# A nanobody against CDP-paratose 2-epimerase

The target, bacterial CDP-paratose 2-epimerase: MMRLYFEAEVKSPVLDVKKRFNQELFLKLKPPFMSLELERFDGCERGDEVHLKMGLPGFLQNWVSHITDSSQTESAWEFIDEGKELPHPFTYWKHIHRVEKINETSSRISDSINYRCQSPLLEKLLWGPLWLSFSIRPRVYREVFGG

The starting binder, a 126-residue nanobody: QVQLQESGGGLVQAGGSLTLSCAVSGLTFSNLAMGWFRQAPGKEREFVAAISAGDGSTYYTDSVKGRFTISRDNAKNTVFLQMNSLKPEDTAVYYCAATTTRRPDRLYNPENYLYWGQGTQVTVSS

Computed backbone of the complex, before any changes:
């Protein structure tokens, strides 16, 4: 199983960040050089689903994930999306989205990703391309929420 | 490129009827829930009606129930708003909008709609 982790500090409170975790933000977080067709986006609440096709132009694959947990505390908001139907070569995908309070005007947004592929070699080979694909997230968060 | 194009607006006497149409291109229409919103001068954009993607369930704001009917034609990629018994307070720019949510409670809030048309003016004179 391989892991990816990203974080950004933003100049917005947790609840303001939460309000804008929507379809528009999701589309802004699209990996560069990838095409994406959004078929269904329910939100970030437990039981919500996201259905999309993503990949290189002409070679889109289905990706279906569902929100398995969503929680709010005084200092943090977190939700977990897990792969329900995954494109080759993935066999497991779990993405923990977390927004933590730094102070009354600032938050930390983090993305924790765990994945498996059909073989351990493919898992290792995909780590670099996946890192590059998700590396835009901290900058996009700072642009959207301030930072 | 995604495009939503409204038509059918105009000037009508109170008690009259209009049918608004919104043609959608650049998306798979059957995946979309469609909504109509309106904005009167100096007011915020407000929800009028929506039709879901799945079962085609319809939803209306209270002030238009029984007078307005939303419908869709998936073969023509078009959503309609039949407006009957029009009142001067129905005067506004009407916008069609599209979203991919399957959650009915998300259809009332304009922030949940990703794609918007340019608007068509409806004016109801007394």
């Amino acid at each position: 199983m391989m892991r990816l982790y990203f974080e950004a500090e933003v100049k917005s409170p947790v609840l303001d960040v939460k309000k804008r975790f929507n379809q528009e933000l999701f589309l802004k977080l699209k990996p560069p050089f990838m095409s994406l067709e959004l078929e269904r986006f329910d939100g970030c609440e437990r039981g919500d689903e996201v259905h999309l096709k993503m990949g290189l132009p002409g070679f889109l694959q289905n990706w279906v994930s569902h929100i398995t947990d969503s929680s709010q505390t005084e200092s943090a908001w977190e939700f977990i999306d897990e792969g329900k139907e995954l494109p080759h070569p993935f066999t497991y995908w779990k993405h923990i989205h977390r927004v933590e309070k730094i102070n009354e005007t600032s938050s930390r947004i983090s993305d924790s990703i765990n994945y498996r592929c059909q073989s351990p070699l493919l898992e290792k080979l995909l780590w670099g391309p996946l890192w590059l694909s998700f590396s835009i997230r901290p900058r996009v968060y700072r642009e959207v929420f301030g930072g | 490129q995604v495009q939503l194009q409204e038509s059918g607006g105009g000037l009508v006497q109170a008690g009259g009827s209009l049918t608004l149409s919104c043609a959608v291109s650049g998306l798979t229409f059957s995946n979309l829930a469609m909504g109509w919103f309106r904005q009167a001068p100096g007011k915020e954009r407000e929800f009028v009606a929506a039709i879901s993607a799945g079962d085609g369930s319809t939803y209306y704001t209270d002030s238009v129930k029984g007078r307005f009917t939303i419908s869709r034609d998936n073969a023509k990629n078009t959503v309609f708003l039949q407006m009957n018994s029009l009142k001067p307070e129905d005067t506004a720019v009407y916008y069609c909008a599209a979203t991919t949510t399957r959650r009915p409670d998300r259809l009332y809030n304009p922030e949940n709609y990703l794609y918007w048309g340019q608007g068509t003016q409806v004016t109801v004179s007394s």

The site combines a helical patch of the target, around Q23 and E24, with a strand running from L38 to F41 and the nearby acidic residues D42 and D48. The nanobody meets it mainly through its third binding loop, CDR3. Binder T100 pairs backbone to backbone with target F41, binder R102 lies against target R40, and binder R103 and R106 form salt bridges with target D48. Binder L114 rests on target E24.

Every structure and outcome here is computed, and no binding has been measured. Residues are numbered sequentially along each chain, without an antibody numbering scheme. Each round makes substitutions in the incumbent, the best binder so far.

## CDR3 along the target strand

What is the expected effect of T99F on binding? It is likely to be severely impaired relative to the starting design. Binder T99 only grazes target Q23, and with phenylalanine there the nanobody has no reliable predicted placement. The ring may need more room than this position offers, though the light original contact does not explain so large a loss.

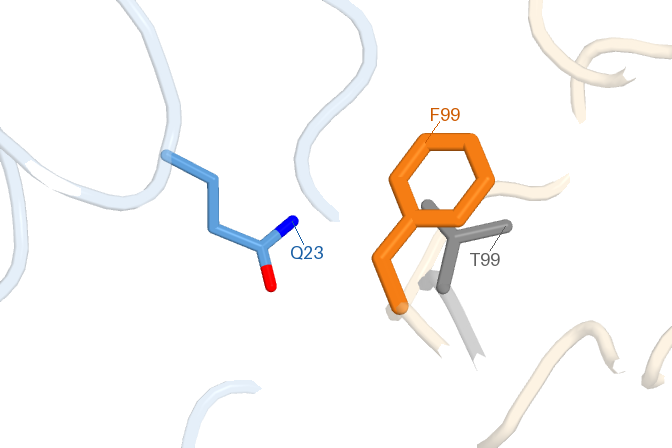
T99F beside target Q23, with the old side chain in gray, the new one in orange and the target in blue. Only one of the repeated predictions is pictured each time, with dashes for its possible hydrogen bonds; the text counts only contacts that most of the models share.

Were the binder to carry N31D+R103H, how would it fare? Likely far worse than the incumbent. Binder N31, in CDR1, just brushes target E39. Binder R103 does more, leaning on target D42, hydrogen bonding to the G47 backbone and pairing with the charge of D48. Histidine is shorter and mostly neutral, while aspartate brings negative charge near E39. No dependable complex emerges, and this round alone cannot divide the blame.

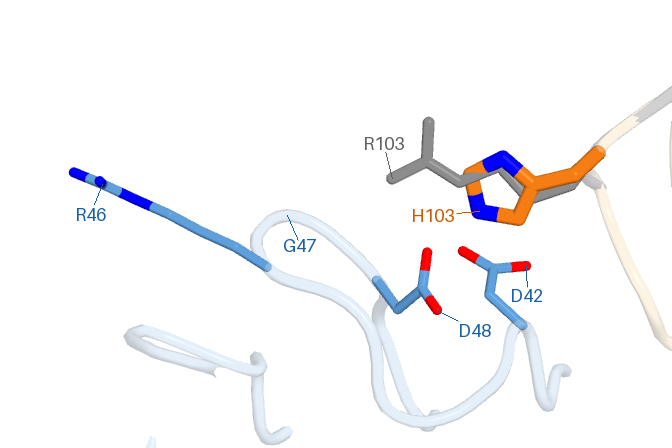
R103H laid onto the earlier design's pose, near target D42, G47 and D48.

Does T101A+R102Y strengthen the binder's hold? No, predicted binding gets much weaker. In the incumbent, T101 lightly touches target F41 and D42. Binder R102 lies against target R40, despite their like charges, and its backbone hydrogen bonds to target D42. Tyrosine would remove that repulsion and alanine drops a hydroxyl, but the variant finds no convincing position, so their separate effects remain unknown.

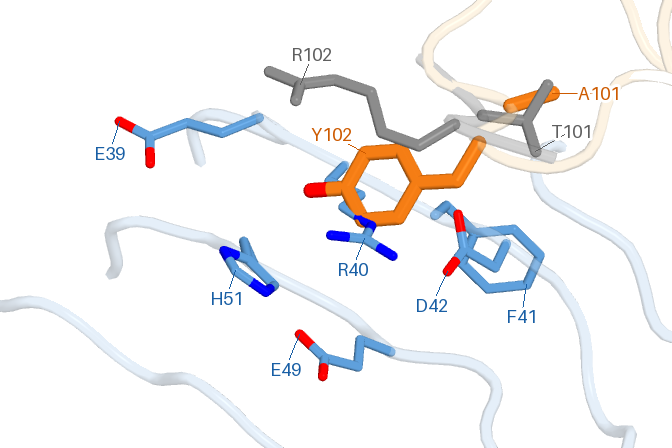
T101A+R102Y laid onto the earlier design's pose, near target R40, F41 and D42.

Does the T101P variant bind better or worse than the incumbent? Worse, with a large predicted drop. The slight contacts of binder T101 with target F41 and D42 give way to an uncertain placement. Proline restricts the backbone and lacks an amide hydrogen, so it plausibly distorts a stretch where both neighbours hydrogen bond to the target through their backbones.

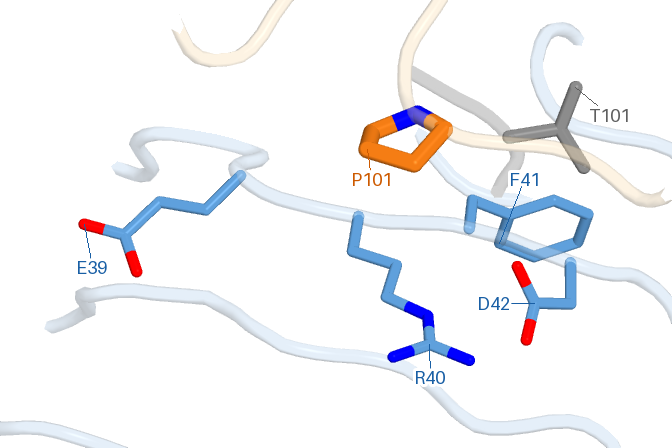
T101P laid onto the earlier design's pose, beside target E39 through D42.

## The flanks at target E24 and E39

Would you expect L114I to help the binder engage? No, predicted engagement seems unaffected, and leucine stays. Binder L114 sits against target E24, while isoleucine contacts both Q23 and E24. These side chains share their size and hydrophobicity, and moving the branch point appears to matter little on this helical surface.

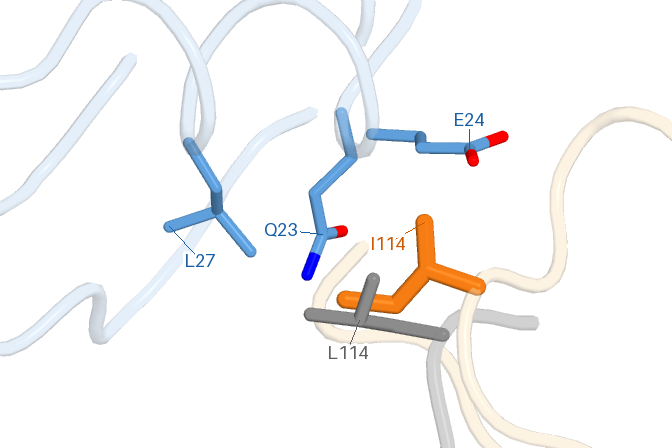
L114I beside target Q23, E24 and L27.

Is the N31D variant a weaker or stronger partner? Apparently neither, by prediction, so it is not kept. Aspartate skims target E39 just as asparagine does, perhaps too lightly for the added charge to matter. This points to R103H as the likely source of the loss with N31D+R103H, at least in the starting loop.

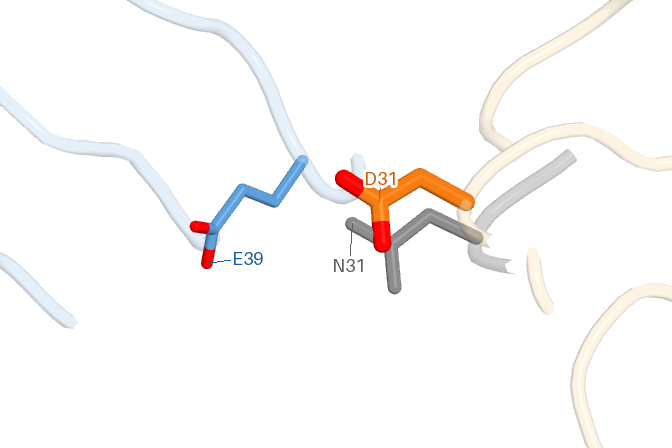
N31D beside target E39.

## From target Q23 across the strand to D48

What binding outcome is expected for T101R? It is likely to be greatly impaired, and the starting design remains the incumbent. Threonine makes only glancing contact with target F41 and D42, yet arginine leaves no trustworthy bound arrangement. A long, charged side chain may be hard to accommodate here. Light contact does not guarantee that a position is free to change.

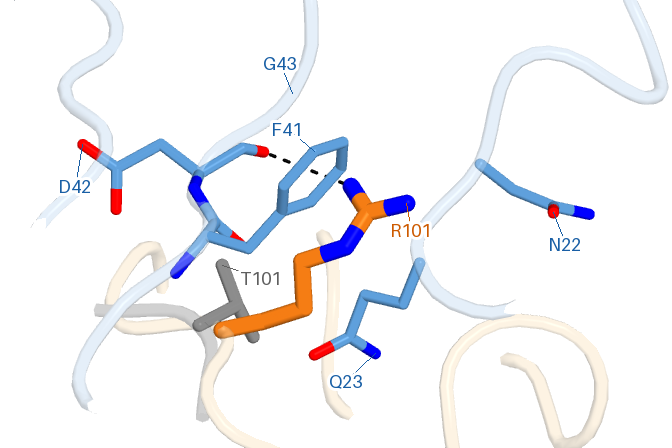
T101R near target Q23, F41 and D42.

How would a binder carrying T100R fare? Likely better, and it becomes the incumbent. Like threonine, arginine hydrogen bonds to target Q23, lies against R40 and pairs its backbone with F41. It gives up threonine's side-chain bond to the F41 backbone, but reaches the backbone of target L38 and extends its packing over L38 and E39. Covering more of the strand probably accounts for the gain.

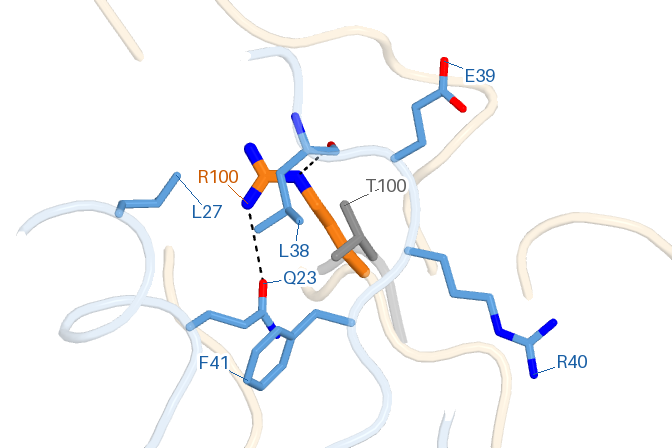
T100R with target Q23, L27 and L38 through F41.

Does R100K+L114I tighten the hold on the target? No, modelled binding weakens, so R100 and L114 stay. Lysine retains the contacts with target L38 and the backbone pairing with F41, but loses the Q23 hydrogen bond and the packing against E39 and R40. Binder L114 now touches target Q23 and E24, whereas isoleucine touches only Q23. Since L114I made little difference earlier, lysine is the likelier cause, suggesting that positive charge alone is insufficient at 100.

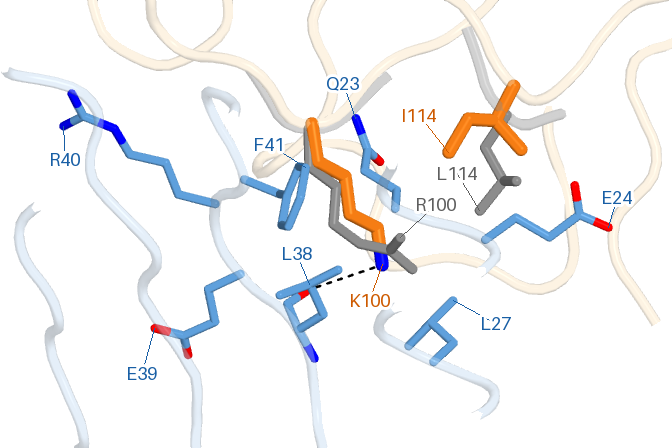
R100K+L114I with target Q23, E24 and L38 through F41.

Would R103H+R106H bind better or worse than the incumbent? Worse; predicted binding drops sharply. Both arginines form salt bridges with target D48, while R103 rests on target D42 and R106 hydrogen bonds to its backbone. With histidines, the binder cannot be placed reliably. Losing reach and charge at both positions probably suits this acidic patch poorly, although neither substitution is isolated here.

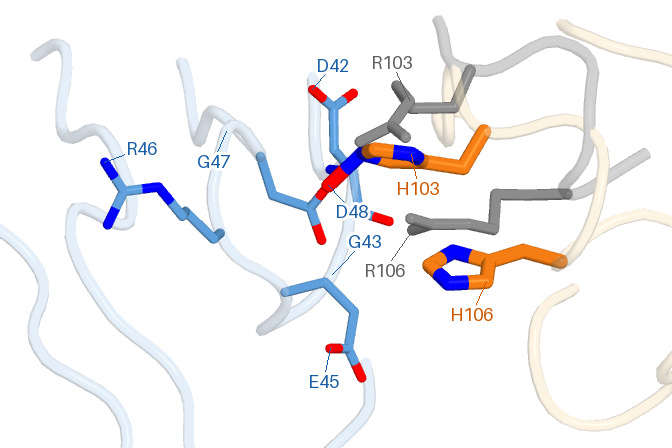
R103H+R106H near target D42, E45 and D48.

Should R100P+T101S help the binder engage? No, it is expected to hinder engagement severely. Binder R100 spans target Q23 and L38 through F41, and in this incumbent T101 pairs with the F41 backbone and hydrogen bonds to target D42. The variant has no credible docked position. Proline would remove both the long side chain and the backbone amide hydrogen at 100, making it a reasonable suspect, but serine's share is unknown.

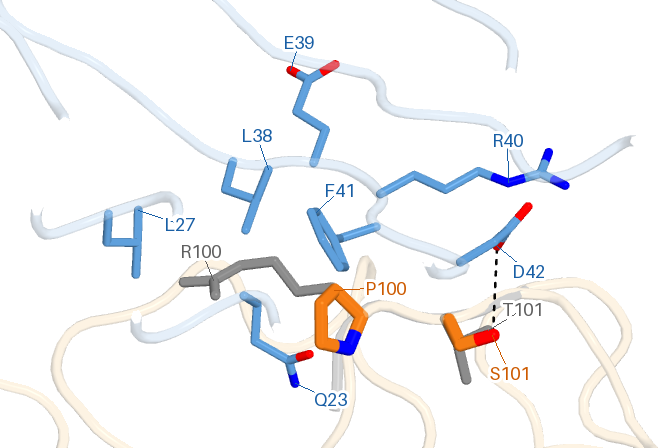
R100P+T101S with target Q23 and L38 through D42.

Is the T101N+R102H variant a weaker or stronger partner? Stronger, it appears from the prediction, and both substitutions pass into the incumbent. Where T101 bonds to the target's F41 backbone and to D42, asparagine settles against D42 and hydrogen bonds to its backbone. Binder H102 preserves arginine's packing against target R40 and its backbone bond to D42, without the close pairing of positive charges. Reduced repulsion, a better fit at D42 or both could explain the gain.

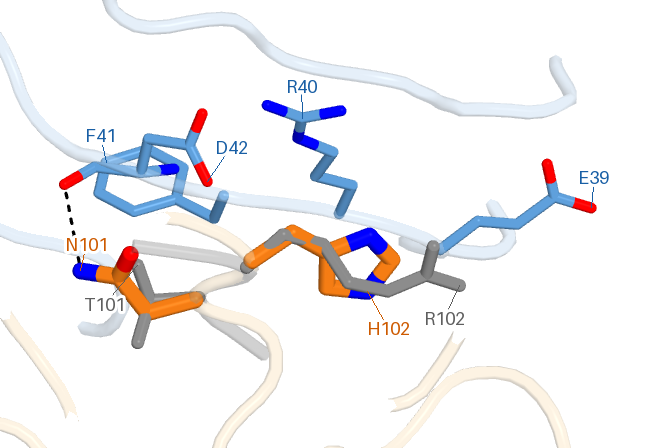
T101N+R102H beside target E39, R40, F41 and D42.

What is the expected outcome of R100Y? Binding is likely improved, and this variant becomes the incumbent. Tyrosine loses arginine's hydrogen bond to the target's L38 backbone but keeps the F41 backbone pairing. Its packing covers target Q23 and F41 as well as L38, E39 and R40, and the bond to Q23 now comes from its backbone.

Elsewhere, binder T99 and the backbone of binder N112 gain hydrogen bonds to target Q23, and binder N101 gains backbone pairing with target F41. The broad ring seems to seat the whole loop better, consistent with surface coverage mattering more than charge at 100.

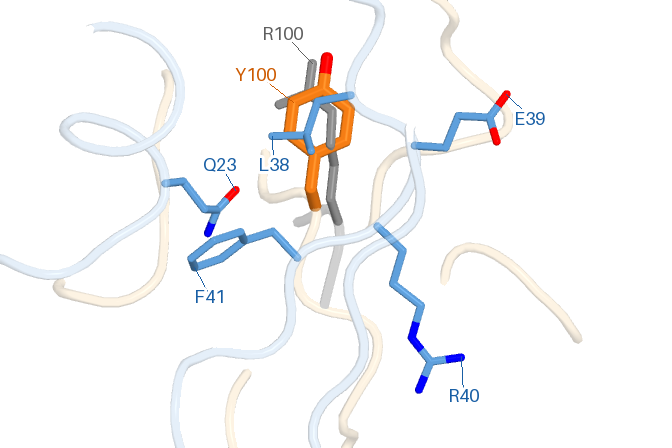
R100Y with target Q23 and L38 through F41.

## The carboxylates of target E39, D42 and D48

Were the binder to carry N31F, how would it fare? Likely on par with the incumbent, which keeps asparagine. Binder N31 by now rests against target E39, and phenylalanine does the same. The larger ring finds no additional partner, which may be why it offers no advantage.

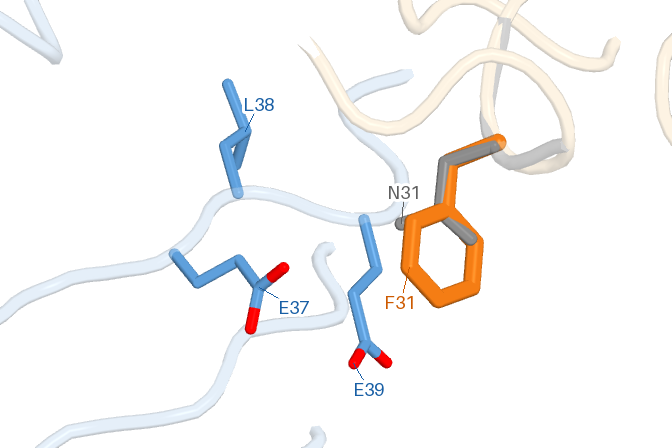
N31F near target E37, L38 and E39.

Does R103V strengthen the binder's grip? No, predicted binding stays roughly where it was, and arginine is retained. Valine still lies against target D42, but the salt bridge to D48 disappears, as does binder N101's backbone pairing with target F41. That salt bridge therefore seems dispensable in this design, perhaps because binder R106 remains. The contacts do not settle why histidine appeared so costly earlier; both the side-chain shape and the surrounding loop differ.

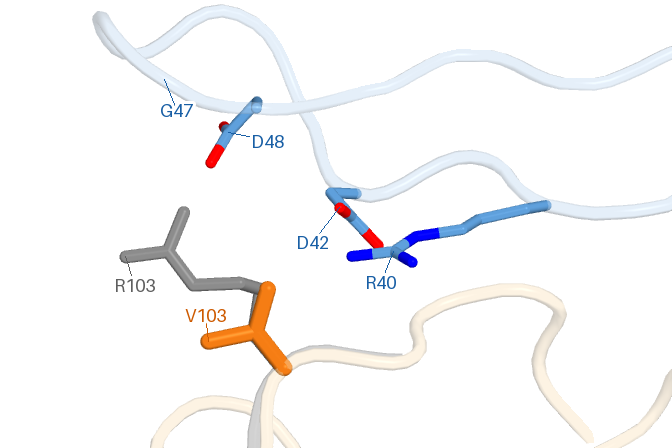
R103V near target R40, D42, G47 and D48.

Does the R106E variant bind better or worse than the incumbent? Worse; computed binding drops, so arginine stays. Binder R106 forms a salt bridge with target D48 and a hydrogen bond to the D42 backbone. Glutamate loses both and only brushes D42. A negative side chain is probably repelled by this acidic patch, and it cannot donate the hydrogen bond that arginine does.

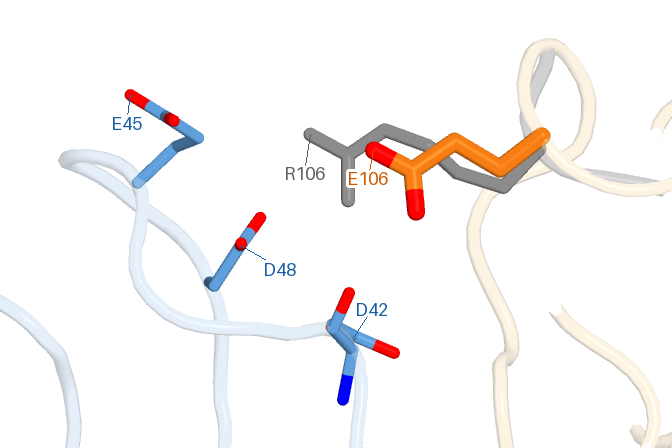
R106E near target D42, E45 and D48.

## The whole interface

The best design carries T100Y+T101N+R102H: QVQLQESGGGLVQAGGSLTLSCAVSGLTFSNLAMGWFRQAPGKEREFVAAISAGDGSTYYTDSVKGRFTISRDNAKNTVFLQMNSLKPEDTAVYYCAATYNHRPDRLYNPENYLYWGQGTQVTVSS

It is predicted to bind far better than the starting nanobody, and its interface is modelled with confidence. That interface also includes a hydrogen bond from binder H102 to the backbone of target E39, and a salt bridge between binder E111 and target K19.

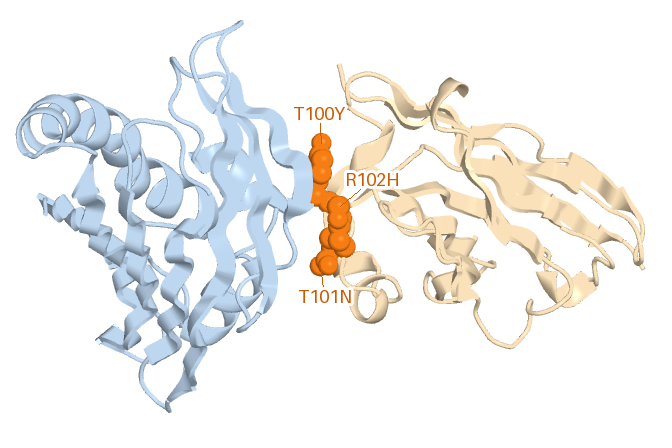
The final complex, with the target in pale blue, the binder in pale orange and the side chains of T100Y+T101N+R102H as orange spheres.

The predictions favor a CDR3 that lays positions 100 to 102 along the target strand, with backbone hydrogen bonds to F41 and D42. At 100 they prefer a broad side chain covering target Q23 and L38 through F41, tyrosine being the best tried. They favor compact, polar asparagine at 101 together with mostly neutral histidine at 102, beside target R40, although these are supported only as a pair. At 106 they favor arginine facing target D48.

There appears to be more freedom at binder 103, where valine preserves the packing against target D42 in the final loop. On the flanks, aspartate or phenylalanine at 31 and isoleucine at 114 change little.

The predictions argue against phenylalanine at 99, proline or arginine at 101, and negative charge at 106. Lysine or proline at 100, histidine at 103 with or without histidine at 106, and T101A+R102Y also look unfavorable, though that evidence comes from combined substitutions.